User: The target is a DUF5666 domain-containing protein from Campylobacter.

Target sequence: MRKIFVLISVCGAFFGGDLKLDFVSGDGLNLMINSKNYLALEKPCAGWKTGDEIEIIDGDKNAKCLEAVVLNLKTKTTCRLLCDAK

Starting minibinder sequence: SEEEVKRTLERAANYFVAQVKRLVEAKRAGDERAAGGLEFSAKEALRVMKELIAELDKRYVERLVERVFREHGVGPGDHPLLRRLAEIVEAN

Model: All structures and binding outcomes here come from computed models of the complex, not from measurements.

User: The first candidate carries the binder mutations R11->W and V48->I. R11 forms salt bridges with target E42 and E67, touches L41 and lies near the like-charged R80, while V48 rests on target L82. True or false: it is predicted to outperform the starting design, our baseline.

Model: False, it is predicted to underperform. The model finds no reliable placement for it. Losing the charge that pairs with two glutamates is a plausible cause, though the mutations cannot be judged separately.

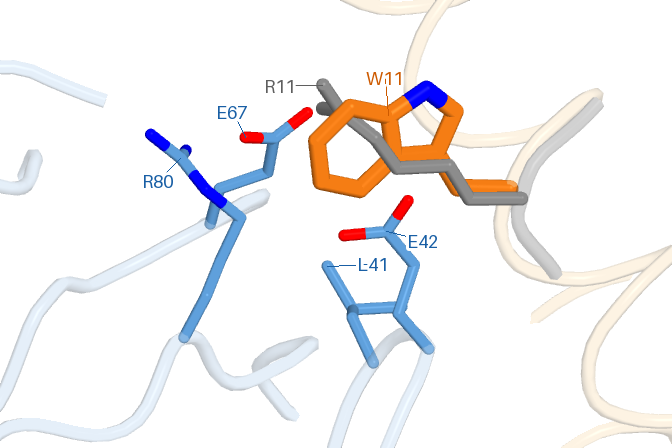
R11->W near target L41, E42, E67 and R80, with the old side chain gray, the new one orange and target residues blue. Each close-up shows one of several predicted models, with close polar atoms joined by dashes; some don't hold up in repeat predictions, and the text doesn't count them.

User: Take T8->E with E51->V. T8 lies against target E67 and hydrogen-bonds to it, and E51 grazes target A85. Is this candidate expected to keep, gain or lose binding?

Model: It is expected to lose binding, and its docking is uncertain. A glutamate in place of the threonine may be repelled by target E67, although E51->V could also contribute.

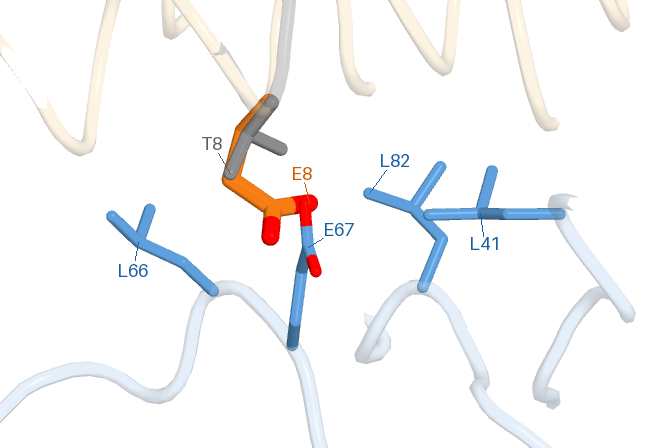
T8->E, overlaid on the baseline pose, with target L41, L66, E67 and L82.

User: Binder Y15 sits against target L39, A40 and L41, and binder L52 just reaches target L66. Does Y15->R with L52->A make a stronger or weaker predicted binder than the baseline?

Model: Weaker, with no dependable pose in the prediction. Arginine may be a poor match for that largely nonpolar patch, and alanine offers less packing surface than leucine. The starting design remains the baseline.

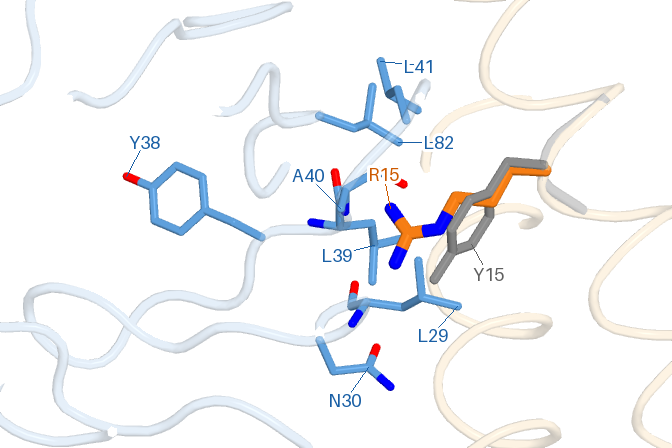
Y15->R, overlaid on the baseline pose, with target L29, L39, A40, L41 and L82.

User: In helix 2, E44 contacts target L39, and E51 only brushes target A85. Is E44->Q with E51->D neutral for predicted binding?

Model: No, it is predicted to be highly beneficial, and it becomes the baseline. Q44 touches target N37 and L39 and hydrogen-bonds to D84. D51 hydrogen-bonds to the backbone of target K86, and binder V48 gains contact with target D84. Glutamine probably suits this spot because it drops a negative charge near an aspartate and can donate a hydrogen bond to it, but the gain belongs to the pair.

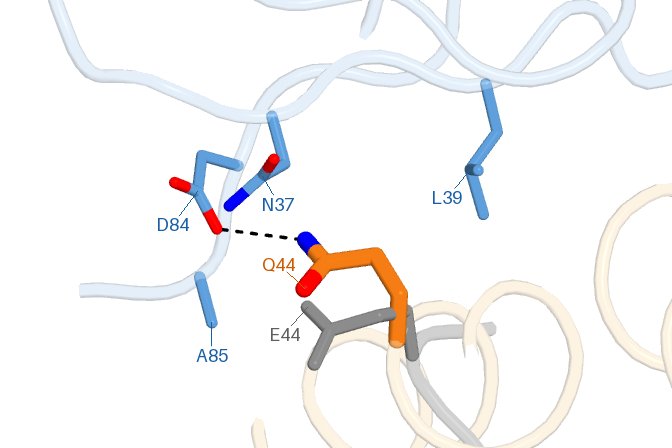
E44->Q with target N37, L39, D84 and A85.

User: R22, in helix 1, forms a salt bridge with target D27. True or false: R22->E would beat the new baseline in predicted binding.

Model: False, it is predicted to fall far short. No trustworthy complex emerges, plausibly because reversing the charge turns attraction to target D27 into repulsion.

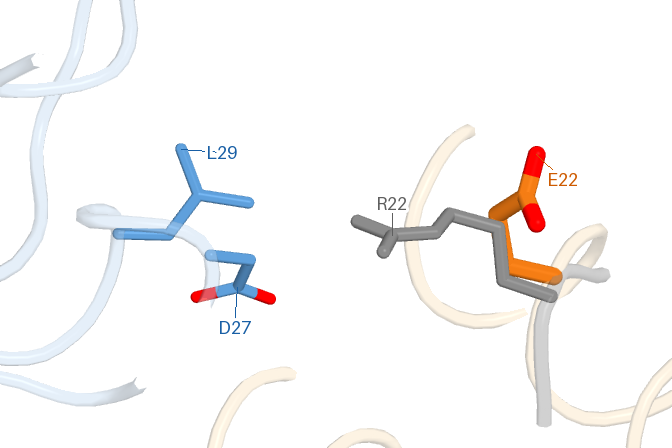
R22->E with target D27 and L29.

User: Consider V5->P with F40->G. V5 leans on target L66, and F40 on target N37. Should I expect binding to hold, rise or fall?

Model: Expect it to fall sharply. P5 scarcely reaches target L66, and G40 has no stable partner. The hydrogen bonds to target D84 and K86 disappear, as does binder V48's contact with D84. Proline and glycine both tend to destabilize helices, which may explain why the damage spreads.

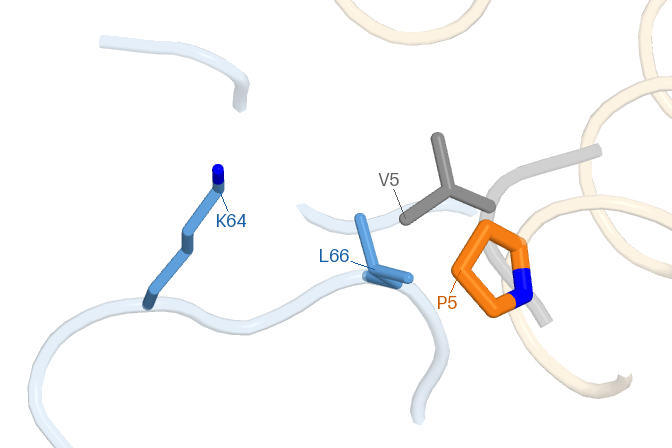
V5->P with target K64 and L66.

User: G37, in helix 2, makes only glancing contact with target N30. Is the G37->T candidate modelled as stronger or weaker?

Model: Neither, it is modelled about on par with the baseline. T37 skims target S25 and N30, and binder S41 gains a hydrogen bond to N30. The position seems too peripheral to matter much, and the mutation is not carried forward.

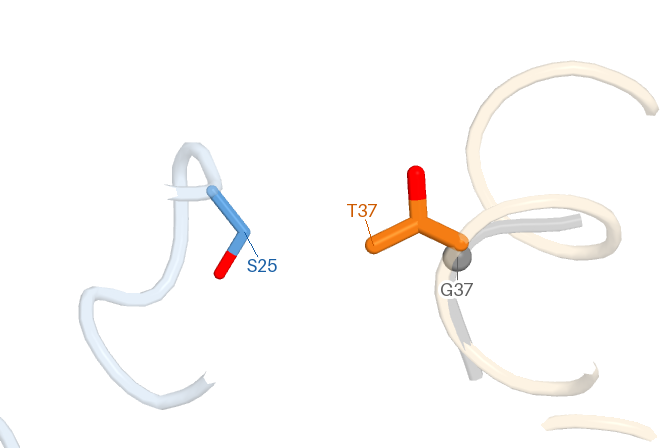
G37->T with target S25.

User: In the baseline, binder Y15 rests against target L29, L39 and L41. Is Y15->W a neutral change?

Model: No, it is predicted to be very detrimental. W15 keeps those partners, adds target A40, E42 and K43, and hydrogen-bonds to the A40 backbone. Binder A12 and S41 also gain contacts. However, binder R22 loses its salt bridge, and binder R11 and F40 lose their packing against target E42 and N37, respectively. The larger ring may shift the binder, though the contacts alone do not explain so large a drop.

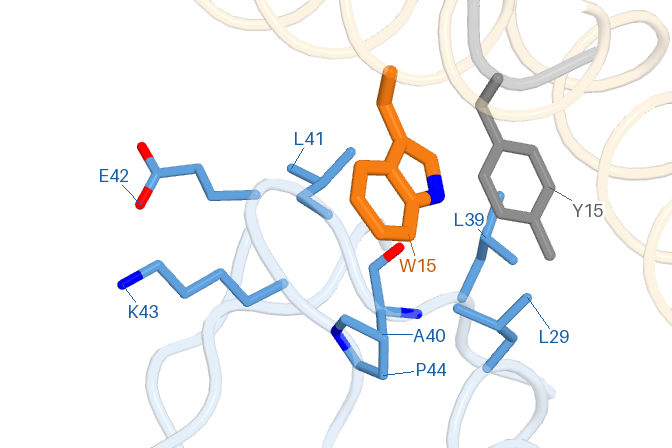
Y15->W with target L29, L39, A40, L41, E42 and K43.

User: Binder R11 lies against target E42 and pairs with the charges of both E42 and E67. True or false: R11->Y is expected to bind better than the baseline.

Model: False, it is expected to bind far worse, and the model cannot place it with confidence. This lone mutation suggests that an aromatic ring cannot stand in for a positive charge between the two glutamates.

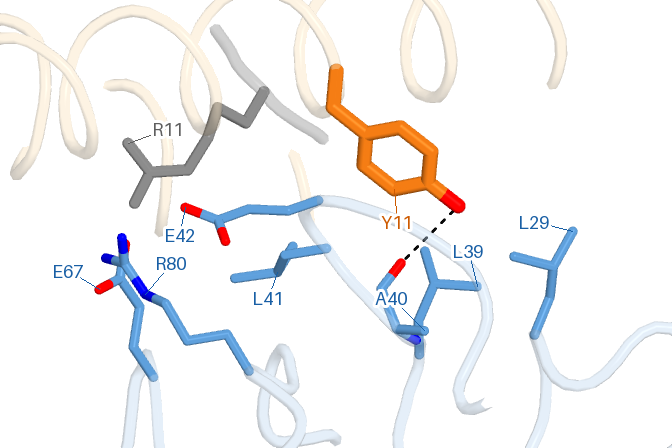
R11->Y with target L41, E42, E67 and R80.

User: Binder Q44 touches target N37 and L39 and hydrogen-bonds to D84. Does Q44->V keep, gain or lose binding in the prediction?

Model: It loses a great deal of predicted binding. V44 touches all three residues, but its side chain cannot hydrogen-bond. Binder D51 also lets go of target K86, while binder Y15 gains a bond to the backbone of target L29. Glutamine's neutral amide appears to offer something that packing alone does not.

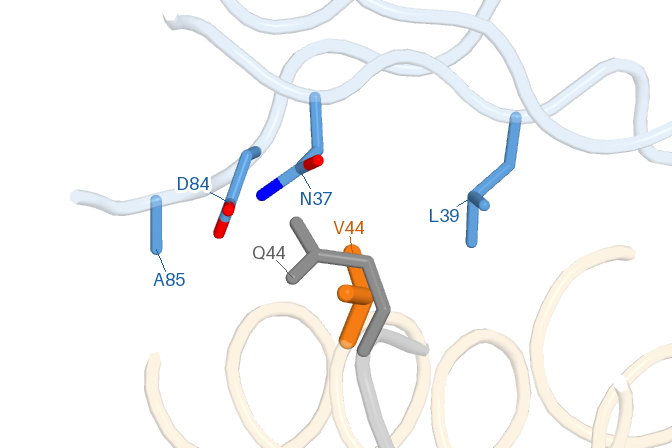
Q44->V with target N37, L39, D84 and A85.

User: Another candidate combines A12->W and Y15->F. A12 lightly touches target L41 and L82, and Y15 contacts target L29, L39 and L41. Is it stronger or weaker than the baseline?

Model: Much weaker, by prediction, with no settled binding mode. Tryptophan may not fit where alanine sits so near the target, but the loss of the tyrosine hydroxyl could matter too.

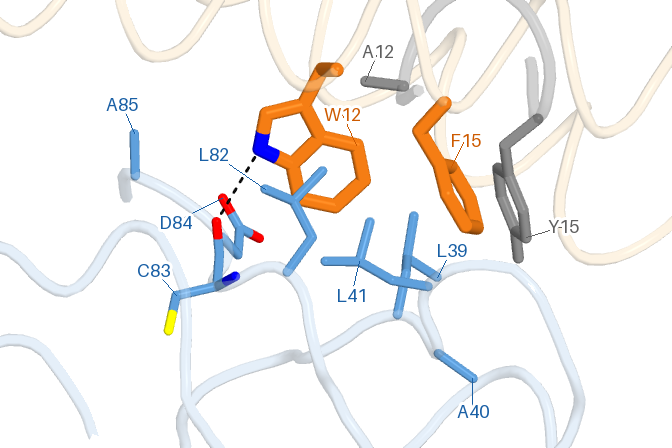
Y15->F and A12->W with target L39, A40, L41, L82 and D84.

User: Binder T8 nestles against target E67 and hydrogen-bonds to it. Is T8->R neutral as far as binding goes?

Model: No, the computed effect is severely detrimental, and the pose is unreliable. Although arginine complements glutamate in charge, this site may need a short side chain, which would also fit the earlier candidate containing T8->E.

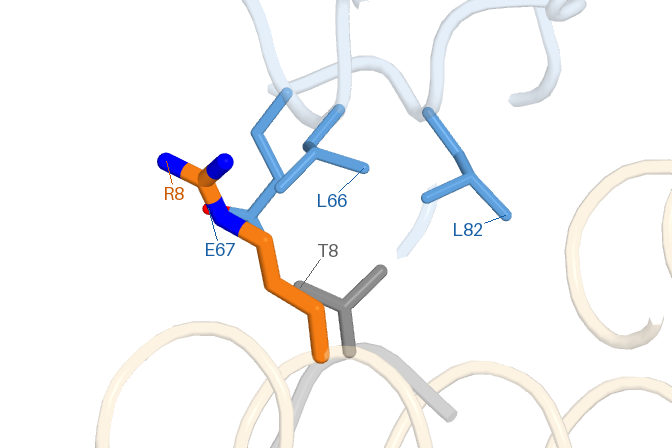
T8->R with target L66, E67 and L82.

User: Binder E4 grazes target L66, and binder R11 bridges target E42 and E67. True or false: E4->Y with R11->P would outperform the baseline.

Model: False, it is predicted to underperform badly, with no convincing docking. Proline removes the positive charge and may distort helix 1, though the share due to E4->Y is unknown.

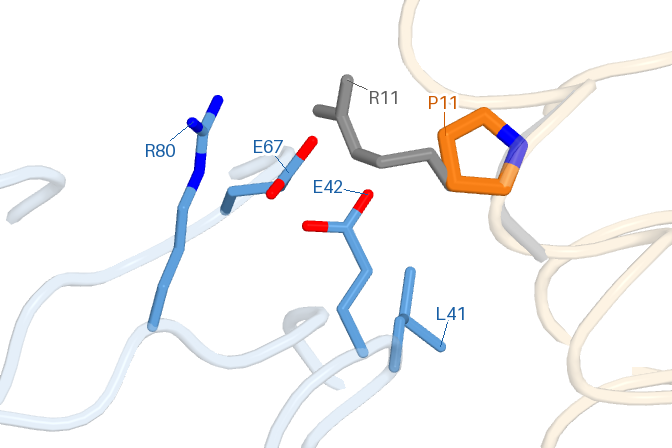
R11->P, overlaid on the baseline pose, with target L41, E42, E67 and R80.

User: Now pair Y15->W with E55->I. Y15 sits on target L29, L39 and L41, and E55 just reaches target K64. Is binding likely to be kept, gained or lost?

Model: A large loss is predicted, and the complex is too uncertain to read contacts from. Y15->W fares very poorly alone, so it may be enough to account for this result.

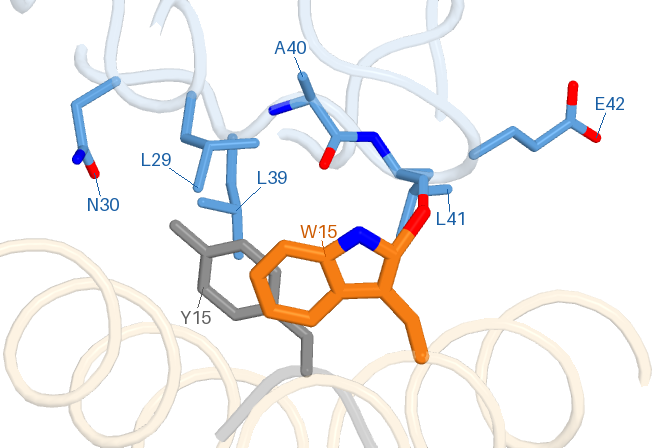
Y15->W with target L29, N30, L39, A40, L41 and E42.

User: A45, in helix 2, hardly touches target L39. Does A45->Y give a stronger or weaker binder?

Model: Stronger, according to the prediction, and it becomes the baseline. Y45 lies against target L39, A40 and L82 and hydrogen-bonds to the A40 backbone. Binder Y15 leaves target L39 and picks up E42 and K43, and binder F40 meets target N30. The ring probably fills space that alanine leaves empty, outweighing the loss of binder R22's salt bridge and of R11's packing on target E42.

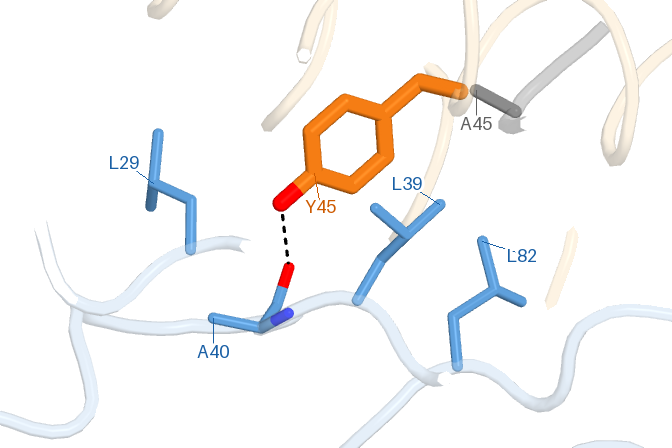
A45->Y with target L29, L39, A40 and L82.

User: Binder R47 forms a salt bridge with target D84, and binder L52 brushes target L66 and L82. Is R47->E with L52->E neutral?

Model: No, it is predicted to be strongly detrimental, leaving no credible pose. E47 would presumably repel target D84, and E52 would put a charge beside two target leucines. Either or both could be responsible.

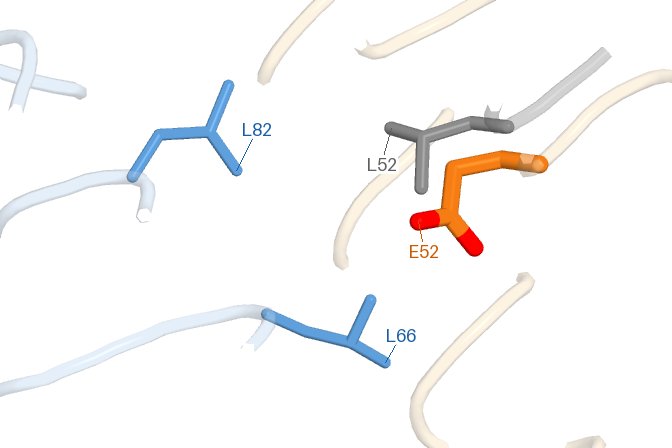
L52->E with target L66 and L82.

User: Binder Y15 now contacts target L29, A40, L41, E42 and K43. Binder Y45 contacts target L39, A40 and L82, with a hydrogen bond to the A40 backbone. True or false: Y15->T with Y45->F would outperform the baseline.

Model: True, it is predicted to bind better, and both mutations are kept. T15 touches target L41 and E42 and hydrogen-bonds to the E42 backbone. F45 gives up the bond to target A40 and sits among L39, L41 and L82. Binder R11 gains packing on target R80, while binder S41 loses a hydrogen bond to target N30. One ring may fit this leucine patch better than two, though neither mutation is assessed alone.

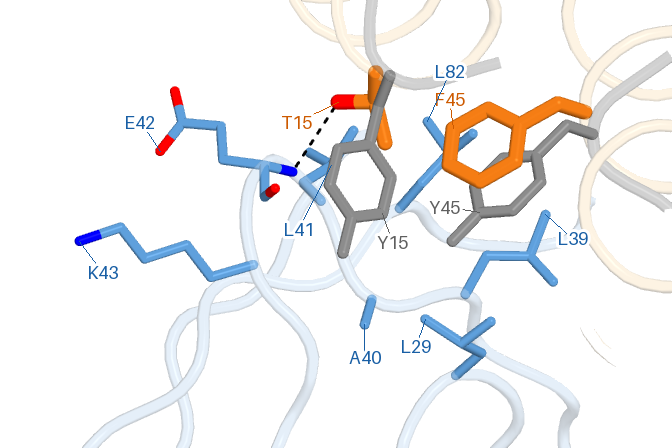
Y15->T and Y45->F with target L39, A40, L41, E42 and L82.

User: Which design is best overall, and what does this target want from a binder?

Model: The best carries Y15->T, E44->Q, A45->F and E51->D relative to the start. It is predicted to bind far better, with a confidently modelled interface.

Final sequence: SEEEVKRTLERAANTFVAQVKRLVEAKRAGDERAAGGLEFSAKQFLRVMKDLIAELDKRYVERLVERVFREHGVGPGDHPLLRRLAEIVEAN

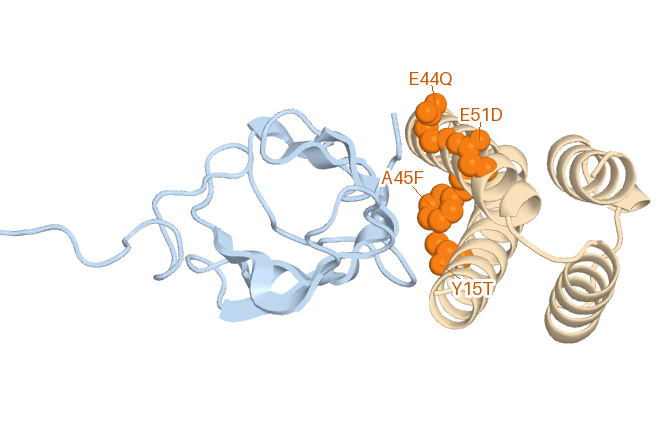
The whole final complex, with the target pale blue, the binder pale orange and side chains that differ from the start as orange spheres.

On helix 1, the predictions favor a short hydrogen-bonding residue at position 8, facing target E67, and arginine at 11, pairing with target E42 and E67. Binder V5 adds nonpolar contact with target L66.

At the target's L39, L41 and L82 patch, they favor an aromatic ring at binder position 45, best as phenylalanine together with a small threonine at 15. Near target D84, they favor glutamine at 44, arginine at 47 and valine at 48. Binder D51 arrives together with Q44, but neither shows its earlier hydrogen bond in the final model, where Q44 rests on target L39. Around these, binder L38 and S41 touch target L29, binder F40 touches target N30, and binder E55 pairs with target K64.

The predictions disfavor replacing binder R11, or placing arginine at 8, tryptophan at 15 or valine at 44. They also argue against acidic residues facing target D27, E67 or D84, and against introducing proline or glycine into the binding helices, though most of that evidence comes from paired mutations.